User: The target is a DUF559 domain-containing protein from Robertkochia marina: MWKGANQQTFLKARELRRHTTESESVMKTLLNSNQFKAYKFRYQHPLGIYIVDFYSHRLQLVIEVDGEYHNTKKQIEFDNKRTEFLEYHNLKVIRFSNRMVLNNIKQVELALRSLIENNFPSAL

The starting nanobody is: QVQLQESGGGLVQPGGSLRLSCAASGDVSSINVMGWYRQSPGKQRELVATIAVKGGGAHVYSVKGRFTISRENAKNAWYLQMNSLKPEDTGVYYCHARIGERGQSWGQGTQVTVSS

Where do they meet?

Reply: Mainly along the target's K106 to N119 helix, plus nearby F96 and M100. Numbering is sequential along each chain, without an antibody scheme. All structures and outcomes here are computed rather than measured.

User: What does A52L do in the binder's CDR2?

Reply: It is expected to enhance affinity. Like alanine, leucine rests against target M100 and Q107, but it probably fills the space better. Binder N32 and K54 also gain packing against Q107. This becomes the parent sequence, the basis for further replacements.

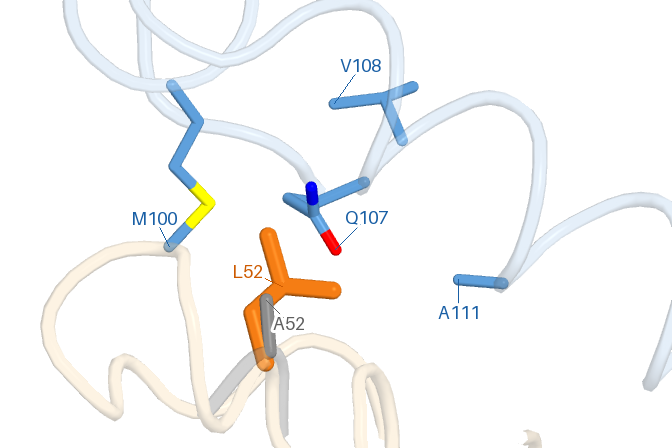
A52L beside target M100, Q107, V108 and A111, with the old side chain gray, the new orange and target residues blue. Each close-up shows one of several predicted models, with close polar atoms joined by dashes; the text counts only contacts that most of the models share.

User: And V33Y with Q104K?

Reply: The pair is expected to reduce affinity sharply. In the parent sequence, V33 in CDR1 touches target L110 and A111, while Q104 in CDR3 hydrogen-bonds to target E117 and N118. The variant cannot be placed reliably, so its contacts are unknown.

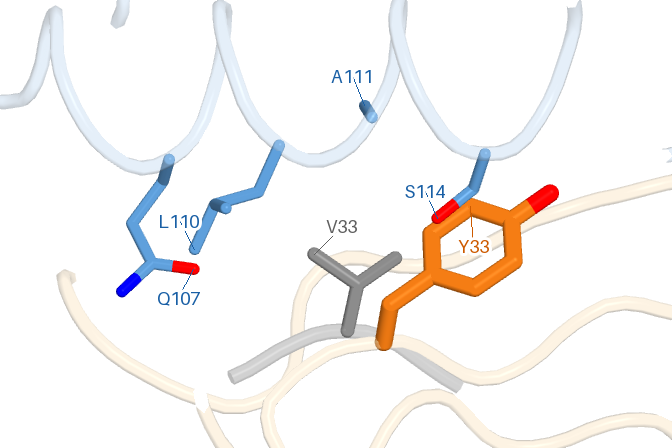
V33Y with target Q107, L110, A111 and S114.

User: What about G55I in CDR2?

Reply: Reduced affinity is expected. Glycine only grazes target N104, whereas isoleucine lies against both M100 and N104. However, binder N32 loses its hydrogen bond to target Q107. The loop may need glycine's flexibility or small size.

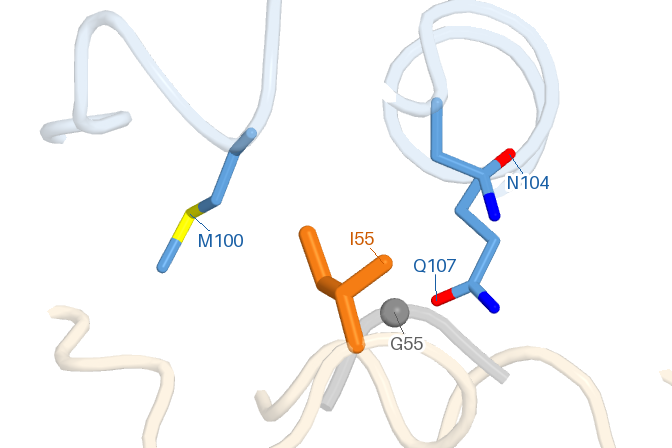
G55I near target M100, N104 and Q107.

User: How do R98Y and Q104M fare in CDR3?

Reply: They are expected to reduce affinity greatly. R98 normally hydrogen-bonds to target S114 and forms a salt bridge with E117, which binder Q104 also contacts. No dependable arrangement emerges, perhaps because this polar network is disrupted.

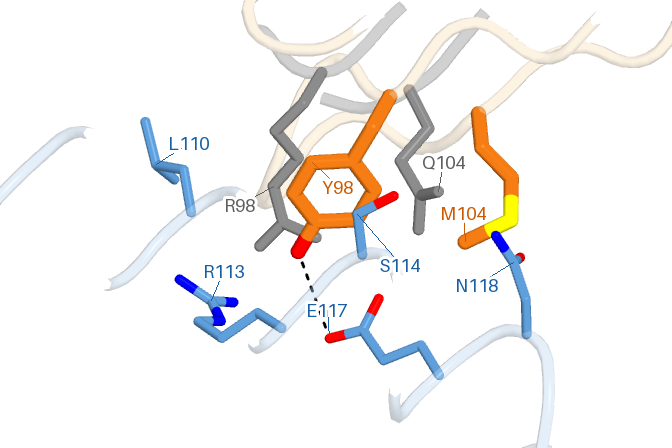
R98Y and Q104M with target R113, S114, E117 and N118.

User: Suppose R98Y comes with L52F?

Reply: Expected affinity again falls steeply. F52 keeps target M100 but trades Q107 for F96 and A111. Y98 lies along the helix, hydrogen-bonding to target R113 and E117, yet the salt bridge to E117 disappears, as does binder E101's to target K106. Neither replacement can be blamed alone.

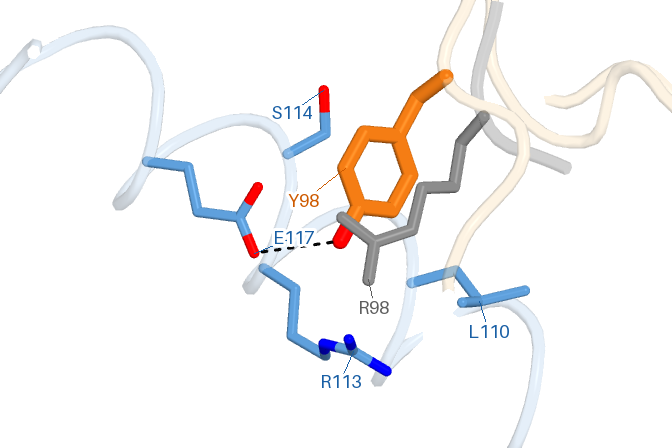
R98Y beside target L110, R113, S114 and E117.

User: What does E101Y do in CDR3?

Reply: Predicted affinity is essentially unchanged. Glutamate forms salt bridges with target K106 and R113 but sits near the negative E109. Tyrosine packs against all three and L110, and hydrogen-bonds to E109. The trade appears even, and the parent sequence keeps E101.

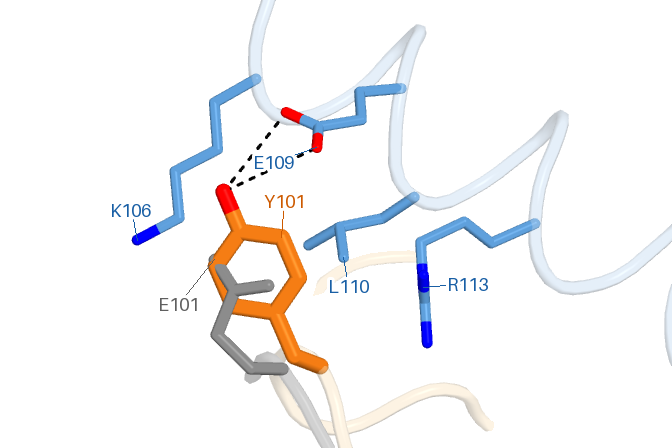
E101Y with target K106, E109, L110 and R113.

User: And a round combining A58V and R98E?

Reply: A large reduction in affinity is expected. A58 in CDR2 only brushes target M100, while R98 pairs with target E117. Glutamate could repel E117, but the variant has no trustworthy placement to confirm that.

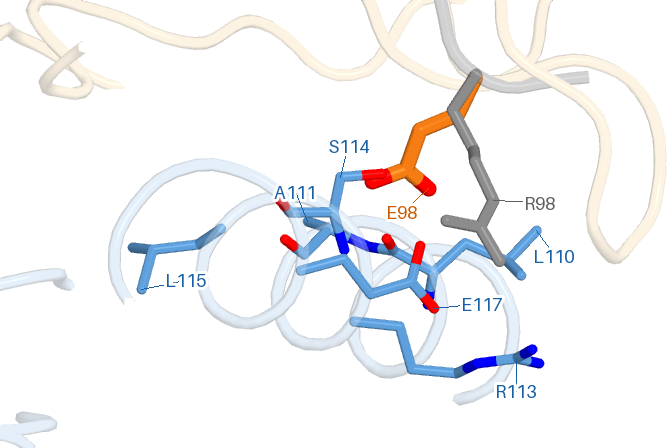
R98E laid onto the earlier design's pose, near target R113, S114 and E117.

User: What about R98N with E101W?

Reply: This too is expected to reduce affinity severely. It removes the binder charges that pair with target E117, K106 and R113, and the resulting complex is too uncertain to describe.

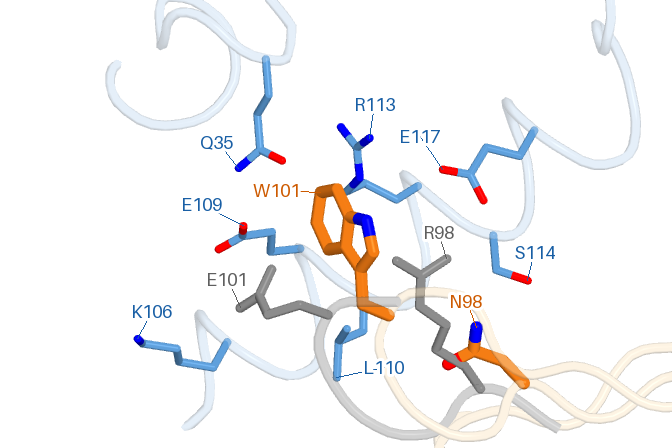
R98N and E101W with target K106, E109, R113 and E117.

User: How does G55L compare with the parent sequence?

Reply: It is expected to reduce affinity substantially. Leucine turns glycine's glancing contact with target N104 into packing, while the bond from binder N32 to target Q107 is lost. As with isoleucine, bulk here seems to disturb the surroundings.

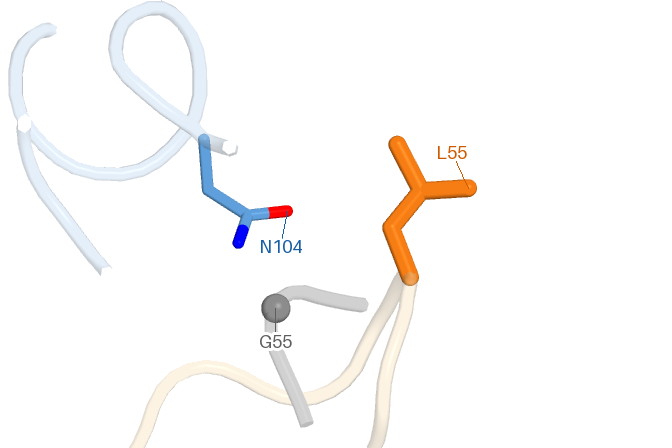
G55L beside target N104, with the old binder laid onto the new pose.

User: What happens with Q104E?

Reply: Expect reduced affinity. Glutamine hydrogen-bonds to target E117 and N118, whereas glutamate scarcely reaches N118. Losing the amide donor and putting a negative charge near E117 probably explains it.

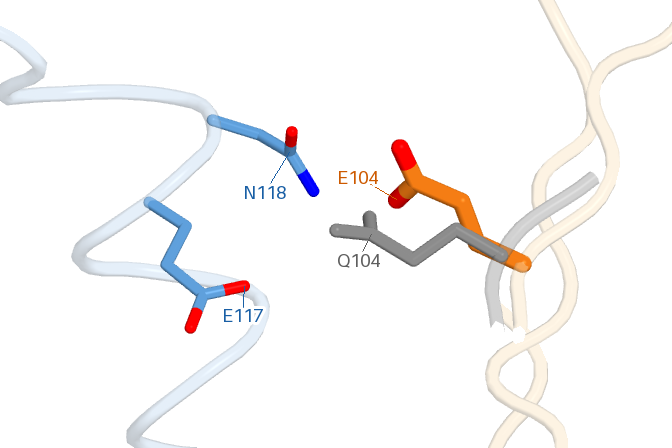
Q104E with target E117 and N118.

User: And N32H in CDR1?

Reply: Affinity is expected to hold steady. Histidine keeps asparagine's contact with target L110 but loses Q107. New backbone hydrogen bonds, from binder K54 to target Q107 and binder Y61 to target V93, may compensate. N32 stays.

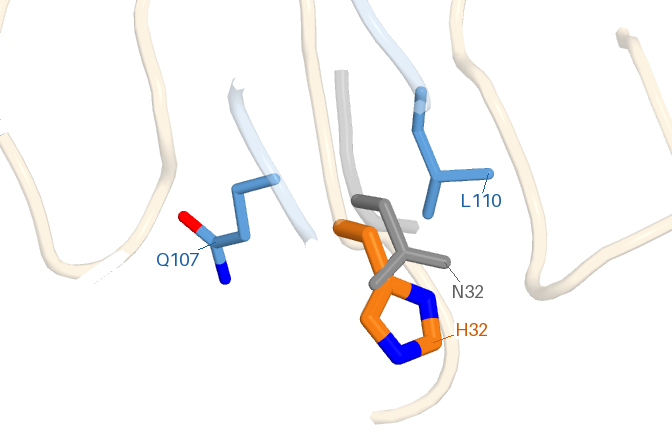
N32H beside target Q107 and L110.

User: What comes of H59Q with E101Y?

Reply: Together they are expected to enhance affinity, and both enter the parent sequence. H59 in CDR2 skims target R95, while Q59 has no lasting contact. Y101 exchanges salt bridges for packing against target E109, L110 and R113, and binder V60 gains packing against R95. E101Y alone is neutral, suggesting a role for H59Q or the combination, though the contacts offer no clear cause.

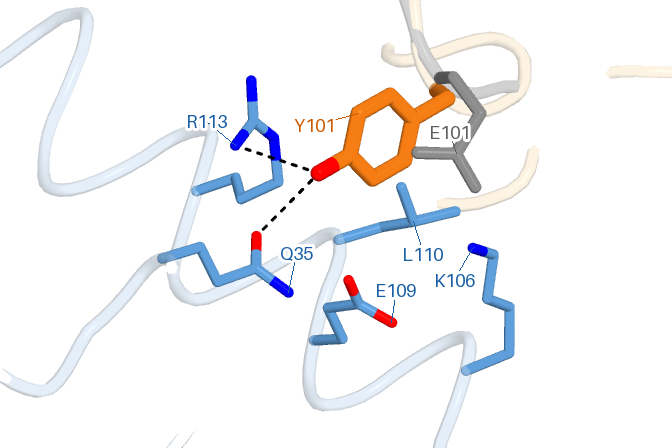
E101Y near target K106, E109, L110 and R113.

User: What if A58S accompanies the reversal Y101E?

Reply: No appreciable change in affinity is expected. Serine loosens alanine's contact with target M100, and binder V60 loses its packing against target R95, while E101 recovers the salt bridges to target K106 and R113. The parent sequence retains A58 and Y101.

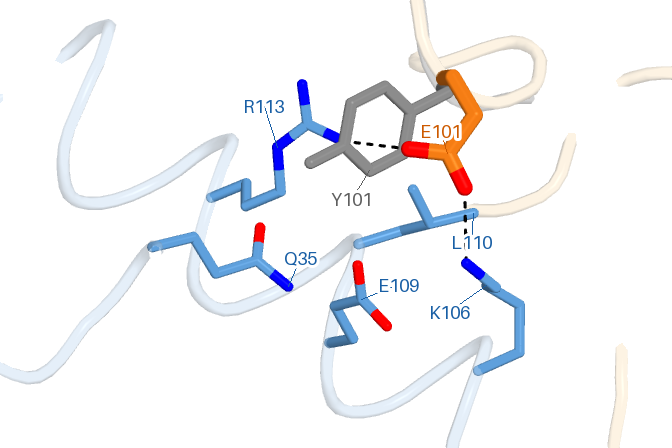
Y101E with target K106, E109, L110 and R113.

User: And V33D with L52Y?

Reply: These are expected to reduce affinity drastically. In the parent sequence, V33 meets target L110 and A111, and L52 meets F96, M100 and Q107. The variant finds no reliable position. Burying a charge and crowding in a ring are both plausible causes.

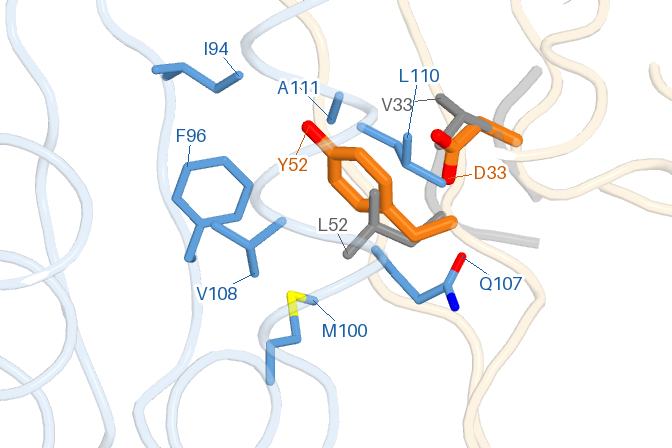
V33D and L52Y laid onto the earlier design's pose, near target F96, M100, Q107, L110 and A111.

User: How about G57A in CDR2 with G103R in CDR3?

Reply: Enhanced affinity is expected, so both are kept. Neither glycine contacts the target steadily, nor does R103, and A57 just grazes target M100. Elsewhere, binder N32 now bonds to target Q107 through its backbone, V33 gains Q107, and R45 bonds to the backbone of target N118, while V60 loses target I94 and R95. The benefit may be indirect and cannot be assigned to either replacement.

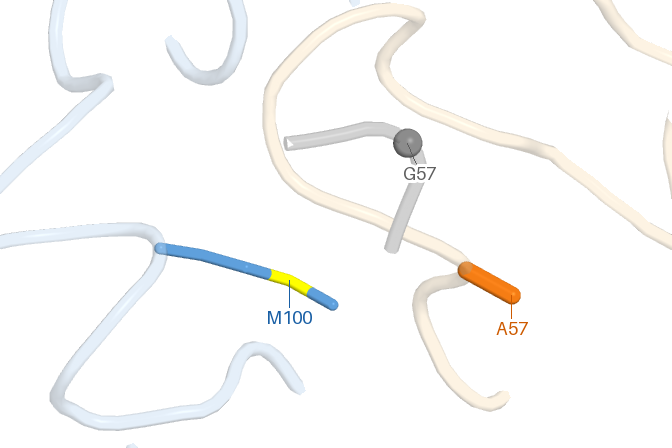
G57A beside target M100, with the old binder laid onto the new pose.

User: What does Y101Q do?

Reply: It leaves expected affinity about level. Glutamine hydrogen-bonds to target E109 and R113, apparently making up for tyrosine's broad packing and its bond to K106. Y101 remains.

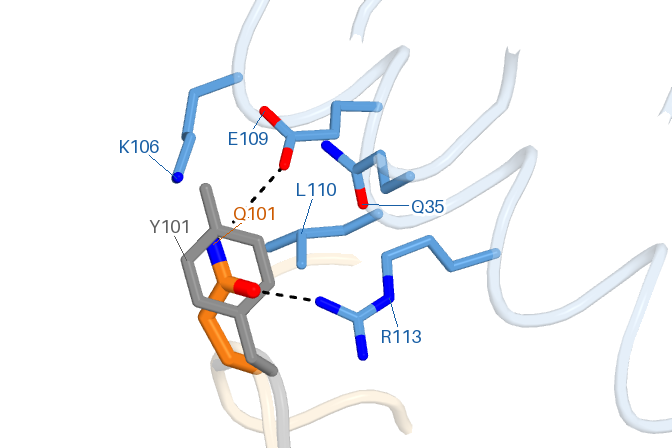
Y101Q with target K106, E109, L110 and R113.

User: Which design comes out best?

Reply: The one carrying A52L, G57A, H59Q, E101Y and G103R, which together are expected to enhance affinity greatly over the start, with a confidently modelled interface: QVQLQESGGGLVQPGGSLRLSCAASGDVSSINVMGWYRQSPGKQRELVATILVKGGAAQVYSVKGRFTISRENAKNAWYLQMNSLKPEDTGVYYCHARIGYRRQSWGQGTQVTVSS

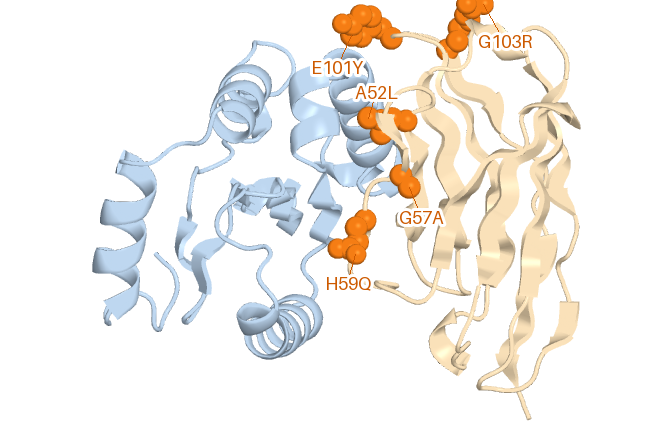
The final complex, with the target pale blue, the binder pale orange and side chains differing from the start as orange spheres.

User: So what does this target want from a binder?

Reply: The predictions favor moderately sized hydrophobic side chains around the start of the helix: binder L52 against target M100, Q107 and V108, and V33 against L110 and A111. Further along, they favor hydrogen-bond donors, with binder R98 facing target S114 and E117, and Q104 facing E117 and N118. Binder Y37, H96 and W106 also surround N118, while Q59 and Y61 pair through their backbones with target R95 and V93. Binder position 101 accepts glutamate, tyrosine or glutamine.

They disfavor bulk at binder position 55 and negative charge at 104. Aromatic rings at 52 and replacing V33 or R98 also look best avoided, although that evidence comes only from paired replacements.